Tuning a nanobody against inosine triphosphate pyrophosphatase

The nanobody covers a patch of helices, loops and a little strand on inosine triphosphate pyrophosphatase, where aromatic and charged side chains mingle. All structures and outcomes here come from computation, not from experiment.

Target: MTEARHQVNFITGNANKLSEVKAILEPAISVTNQSLDLVEIQGTLEEVTIDKCRRAAELVGGPVLVEDTCLCFDALQDLPGPYIKWFLGSIGHEGLNNMLLAYEDKGAKAVCTFGYSAGPGHEPILFQGITHGKIVPARGPSNFGWDPIFEYEGKTYAEMDKAEKNKISHRSRALAKLQEWFAKEMTA

Starting binder: QVQLQESGGGLVQPGGSLRLSCAASGGIDRGYFLSWVRQAPGEGREWVSSISYSGRYTFYADSVKGRFTIARDNVKNTLYLLMDSLKSDDTAVYYCAKTADGFEGEDFDHWGQGTQVTVSS

Co-folded model of the target and the binder:
Amino acid sequence: MTEARHQVNFITGNANKLSEVKAILEPAISVTNQSLDLVEIQGTLEEVTIDKCRRAAELVGGPVLVEDTCLCFDALQDLPGPYIKWFLGSIGHEGLNNMLLAYEDKGAKAVCTFGYSAGPGHEPILFQGITHGKIVPARGPSNFGWDPIFEYEGKTYAEMDKAEKNKISHRSRALAKLQEWFAKEMTA
Amino acid sequence: QVQLQESGGGLVQPGGSLRLSCAASGGIDRGYFLSWVRQAPGEGREWVSSISYSGRYTFYADSVKGRFTIARDNVKNTLYLLMDSLKSDDTAVYYCAKTADGFEGEDFDHWGQGTQVTVSS
């Protein structure tokens, strides 16, 4: 008797992310990967991820998984959000902190969103993990990303070791939701 | 499709200098950082340095600060790593890499094939 097996193509060139997703899914789901250079639309985080997932499904012709990560400032109605790379590359850590000088609220959230589609014509399903923290002057080891300015419970992401960060990160929380959903799909 | 190709590796003596190049093409936008990452034999990959599109923001691992300089030429779409005061423990394959989306930190989604740097007496 042939067991049904789900397969998904994770659209990533990041070997570390691929390993994380495989570790969660491959007991039941075969994961392949592919790099695609998808243009990001303007929109909310959800709109950007849905569009990316739809276009990936059309190009691949089968089940796909995509991932987006955003840094959202509470005082700025979740901006920079999906545009964080443009801000970080243009104005750096100090520039990002300076955007909040006129605001007492330094609250922020790190958001990881996975998008899954069963293939062309299937609406994407989203899985979000969120970590709430705040924006601070950069602390910790030198880092080109935003980890040095995002503080969770007194430590920036850059000040955490990998195991400590993985317990509370937005990506770990998103992966838990993804795993839970796939486990339910497999237990019929 | 993003394509990254390194060149300029070779054999040098301790204390010597070397310049690596990386040709970048294929839809790389101005929001990204380009980086050098190295892998010594039998070890994991170690981030070395990153530079923003404008060149205004540069970052270095502590192990290379003061000895290595990252630069880019946006007319030629080329990334450079100028390595001075080389030590035997700088021996590694050096990769050019593009920052992964999200920009949390040391995550990369596109890689070159690598160029070997060997520092030996």

Numbering is sequential along each chain, not by an antibody scheme. Each candidate makes swaps in the reference, the best binder so far, and replaces it only by improving on it.

Problem: CDR3 Gly102 hydrogen-bonds through its backbone to target Trp146. Is G102Y bad news for predicted binding?

Solution: Yes, it suffers. Tyrosine hydrogen-bonds to target Glu40, but binder Asp29 loses its salt bridge to target Lys85. The bulky ring may shift the binder.

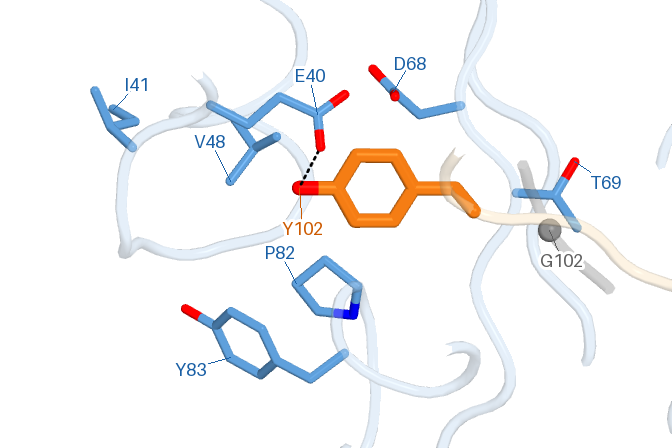
G102Y is shown with the old side chain gray, the new one orange, and target residues including Glu40 and Thr69 blue. These views use one predicted model apiece and draw its polar contacts as dashes; a bond that most other predictions lack is treated as absent in the text.

Problem: CDR2 Tyr57 hydrogen-bonds to target Ile91's backbone. CDR3 Gly102 and Phe103 bond to target Trp146, and the phenyl ring rests on target Lys85 and Leu88. What happens to affinity with Y57H+G102D+F103G?

Solution: Predicted affinity holds about steady. Histidine bonds to target Ser90, aspartate pairs with target Lys17 and Arg171, and the phenyl packing disappears. Gains and losses may cancel.

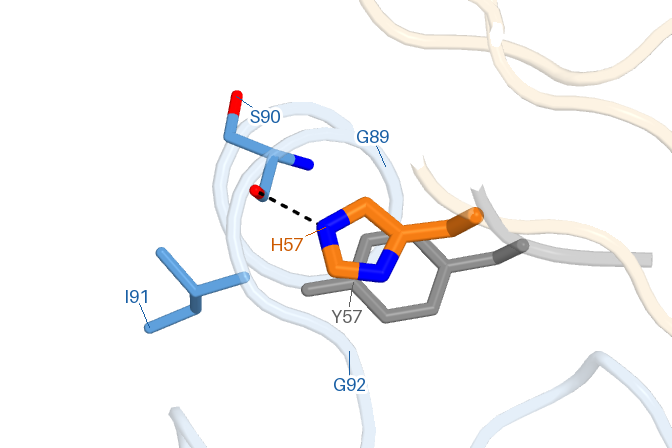
Y57H is shown with target Ser90 and Ile91.

Problem: Binder Tyr57 contacts target Ile91, Phe103 contacts target Lys85 and Trp146, and CDR3 Gly105 grazes target Phe144. Does Y57H+F103K+G105A leave predicted binding increased, decreased or unchanged?

Solution: Decreased. Lysine pairs with target Glu40 and Asp68, while binder positions 102 and 103 lose their backbone bonds to target Trp146, possibly a poor trade.

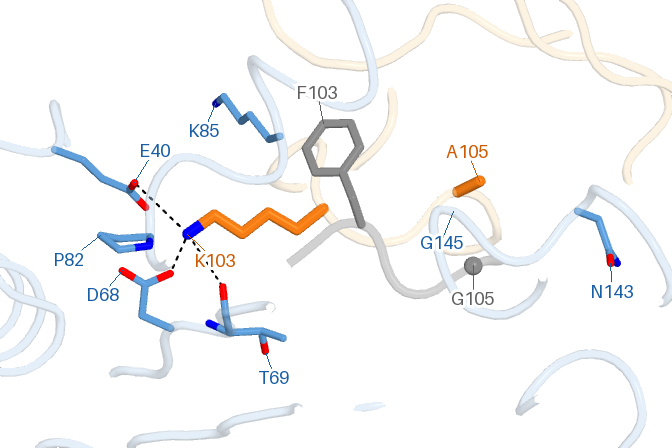
F103K+G105A is shown with target Glu40, Asp68 and Asn143.

Problem: Binder Phe103 leans on target Lys85 and Leu88. Is F103Y expected to hurt binding?

Solution: No, it is roughly neutral. Tyrosine keeps that packing, and its hydroxyl appears to add little.

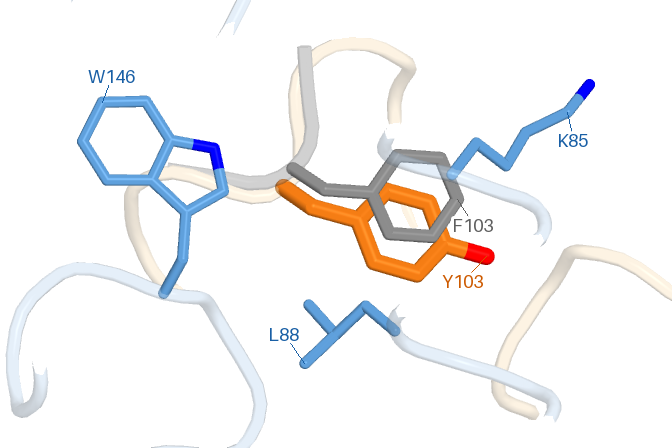
F103Y is shown with target Lys85, Leu88 and Trp146.

Problem: CDR1 Phe33 touches target Leu88 and Phe144, Gly102 bonds to target Trp146, and CDR3 Glu104 engages target His170 and Arg171. How does affinity respond to F33Y+G102D+E104I?

Solution: Predicted affinity falls sharply. The complex cannot be modelled reliably, so the new contacts are unknown. Losing the glutamate's charge is one possible cause.

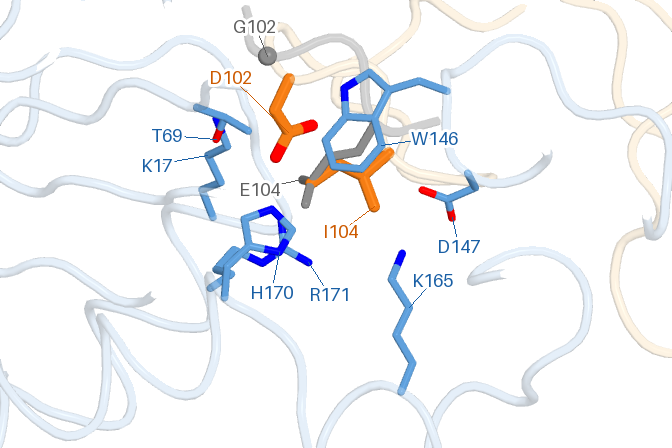
G102D+E104I is shown with target Lys17, His170 and Arg171.

Problem: Binder Phe103 meets target Lys85 and Leu88 with its ring, and target Trp146 with its backbone. Is predicted binding increased, decreased or unchanged by F103G alone?

Solution: Increased, making this the reference. Glycine keeps a backbone bond to target Trp146, and binder Tyr32 now hydrogen-bonds to target Lys85. Removing the ring may open access to that lysine.

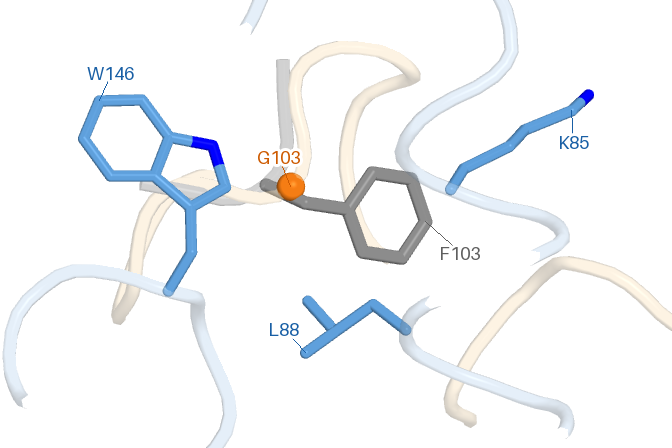
F103G is shown with target Lys85, Leu88 and Trp146.

Problem: Binder Tyr57 lies against target Ile91 and Gly92, bonding to the former's backbone. Is Y57H alone bad news for predicted binding?

Solution: Yes, it weakens. Histidine keeps the packing but loses the hydrogen bond, perhaps for lack of reach. Binder Tyr32 also lets go of target Lys85.

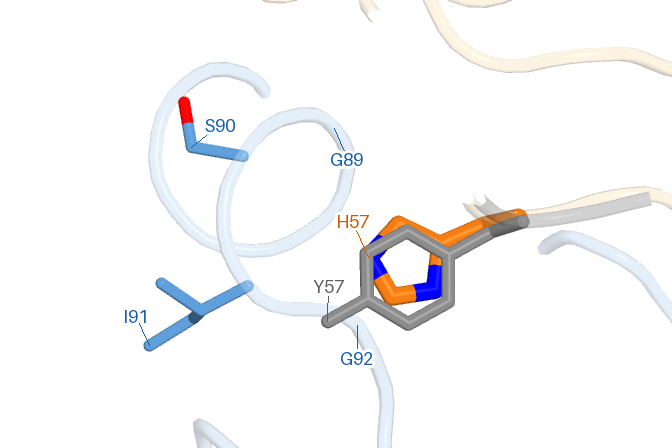
Y57H is shown with target Ile91 and Gly92.

Problem: Binder Tyr57 bonds to target Ile91, Gly102 bonds to target Trp146, and CDR3 Glu106 brushes target Asn16 and Phe144. What does Y57H+G102S+E106G do to affinity?

Solution: Computed affinity falls. Serine adds contact with target Thr69, but histidine again lacks the backbone bond, a plausible contributor given the previous candidate.

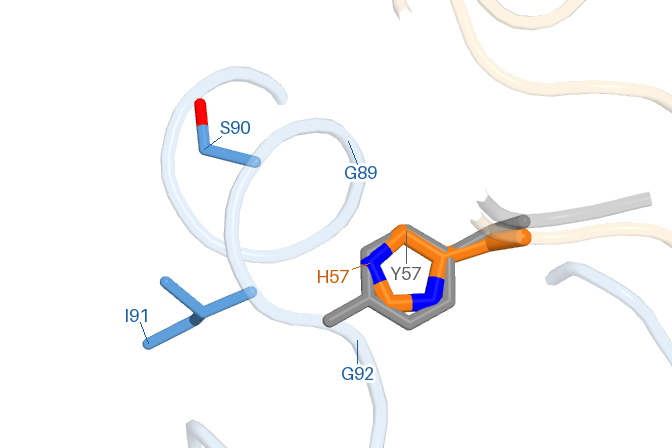
Y57H is shown with target Gly89 through Gly92.

Problem: Binder Gly102 holds target Trp146 through its backbone. Does G102S alone increase predicted binding, decrease it or leave it unchanged?

Solution: Essentially unchanged, so the reference stays. Serine keeps the bond and touches target Thr69, suggesting room for a small side chain.

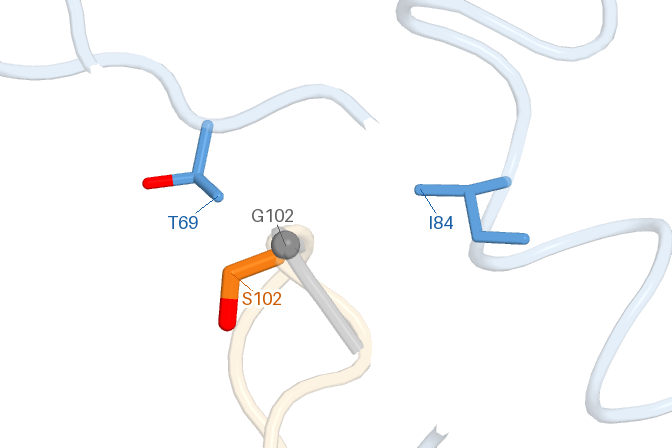
G102S is shown with target Thr69 and Ile84.

Problem: CDR2 Phe59 nestles against target His93, Asn143 and Phe144. Does F59L spell trouble for binding?

Solution: Yes, predicted binding suffers badly. Leucine reaches only target Phe144. It is still hydrophobic, but this site probably needs the breadth of a flat ring.

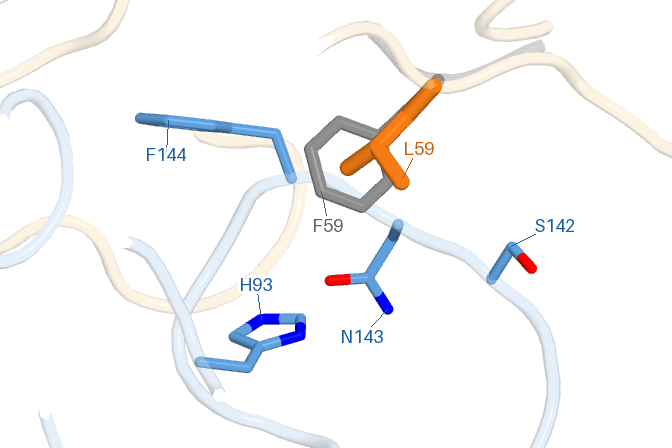
F59L is shown with target His93, Asn143 and Phe144.

Problem: CDR1 Tyr32 touches and hydrogen-bonds to target Lys85. What happens to affinity when Y32D is introduced?

Solution: Predicted affinity rises, and this candidate becomes the reference. Aspartate keeps the contact and forms a salt bridge. Its negative charge likely suits the lysine better than a neutral hydroxyl does.

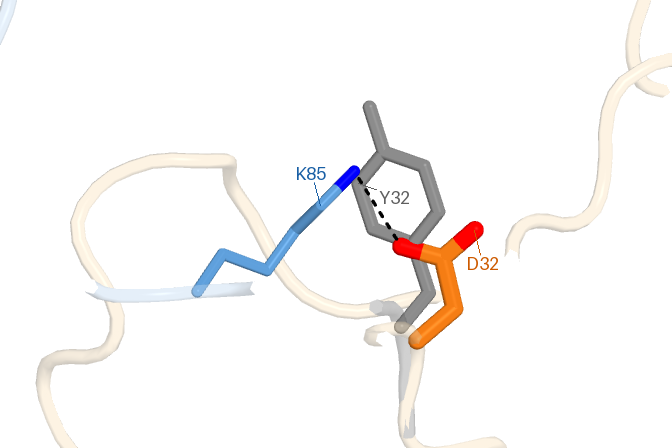
Y32D is shown with target Lys85.

Problem: CDR3 Asp101 pairs with target Lys85 but sits near the like-charged target Glu40. With D101Y, is modelled binding increased, decreased or unchanged?

Solution: Decreased. Tyrosine rests on target Glu40 and bonds to target Pro82's backbone, but the salt bridge is gone. That loss apparently outweighs any relief from repulsion.

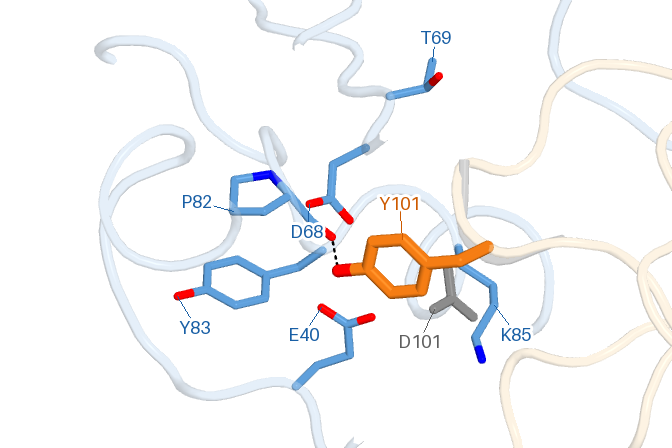
D101Y is shown with target Glu40, Pro82 and Lys85.

Problem: In CDR3, Ala100 grazes target Asn14, Gly102 bonds to target Trp146, and Glu106 skims target Asn16 and Phe144. Is A100G+G102S+E106D bad news for binding?

Solution: No, predicted binding rises, and all three swaps enter the reference. Serine touches target Thr69, the other two remain peripheral, and salt bridges to target Lys165 and Arg171 are lost from binder Glu104 and Asp107, respectively. These contacts do not explain the gain.

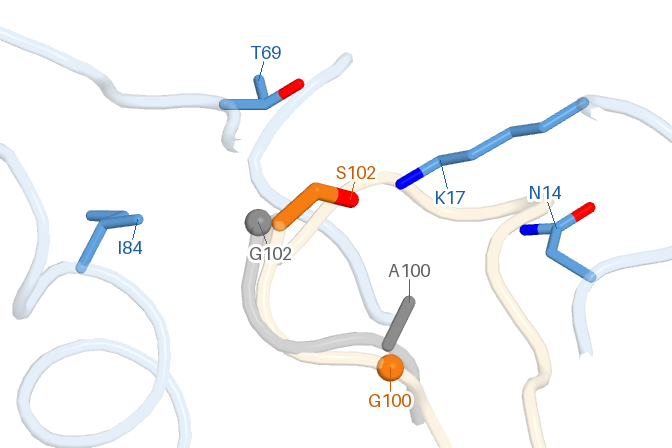
A100G+G102S is shown with target Asn14, Lys17 and Thr69.

Problem: Binder Gly103 bonds backbone to backbone with target Trp146. Where does affinity go with G103F?

Solution: Predicted affinity drops steeply. The ring regains target Lys85 and Leu88, but binder Asp32 stops packing against that lysine and binder Gly105 loses its bond to target Asp147. Crowding is a likely reason.

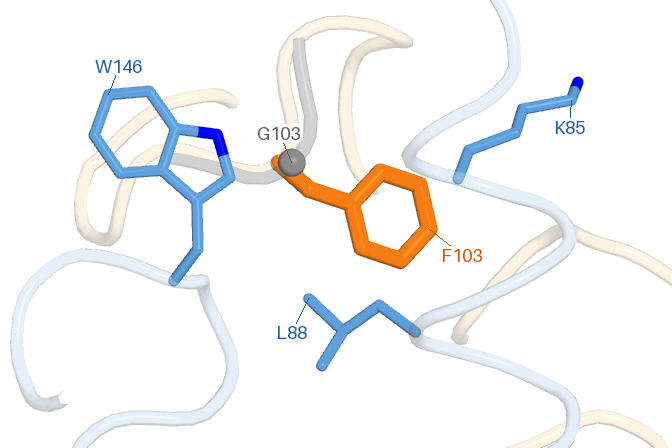
G103F is shown with target Lys85, Leu88 and Trp146.

Problem: Binder Tyr57 bonds to target Ile91, Glu104 engages target His170 and Arg171, and CDR3 Phe108 presses on target Phe144. Is predicted binding increased, decreased or unchanged after Y57N+E104V+F108N?

Solution: Greatly decreased. Binder Asn57 finds the backbone of target Gly89 and Ser90, but valine keeps only contact with target Trp146, and binder Asn108 leaves target Phe144. Lost charge pairing and aromatic packing may both matter.

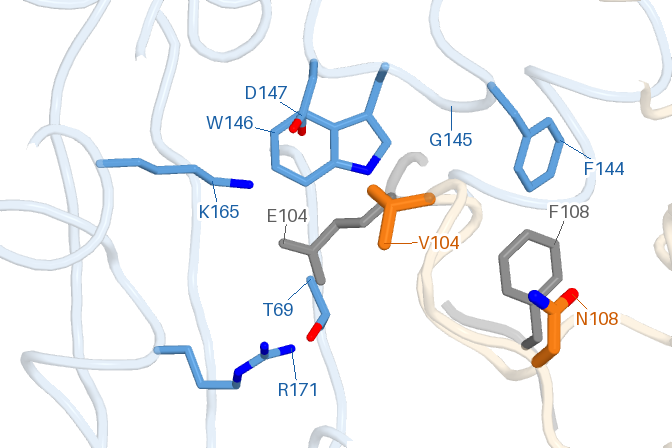
E104V+F108N is shown with target Phe144, Trp146 and Arg171.

Problem: CDR3 His110 only just reaches target Asp37. Is H110Y expected to harm binding?

Solution: No, the prediction hardly moves, and the swap is not kept. Tyrosine touches target Ser35, probably too peripheral to matter.

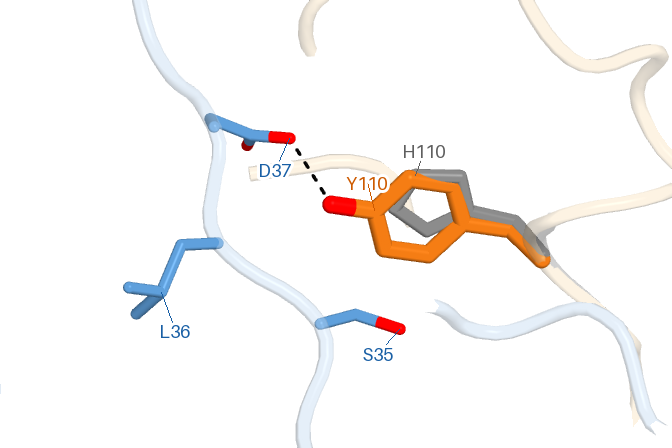
H110Y is shown with target Ser35 and Asp37.

The best design carries Y32D+A100G+G102S+F103G+E106D. Its interface is confidently modelled, and it is predicted to bind far better than the starting binder.

Final binder: QVQLQESGGGLVQPGGSLRLSCAASGGIDRGDFLSWVRQAPGEGREWVSSISYSGRYTFYADSVKGRFTIARDNVKNTLYLLMDSLKSDDTAVYYCAKTGDSGEGDDFDHWGQGTQVTVSS

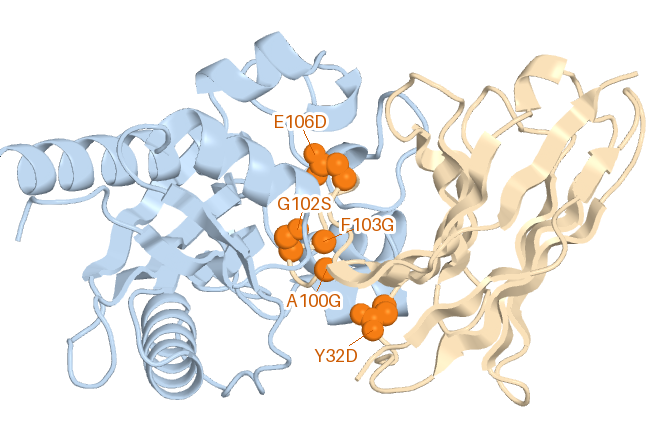
The final complex shows the target pale blue, the binder pale orange and the changed side chains as orange spheres.

The predictions favor aromatic side chains around target Phe144, supplied by binder Phe33, Trp47, Phe59 and Phe108, although only Phe59 is tested alone. Nearby, they prefer tyrosine at binder position 57, which reaches the target backbone.

They also favor acids facing the target's basic residues: binder Asp32 and Asp101 at target Lys85 and, less certainly, binder Glu104 at target Arg171. CDR3 fares best with glycine or serine at 102 and glycine at 103, its backbone bonded to target Trp146. Avoid rings at binder positions 101 to 103, and avoid shrinking Tyr57 or Phe59. A new contact is not expected to help when it costs a better one.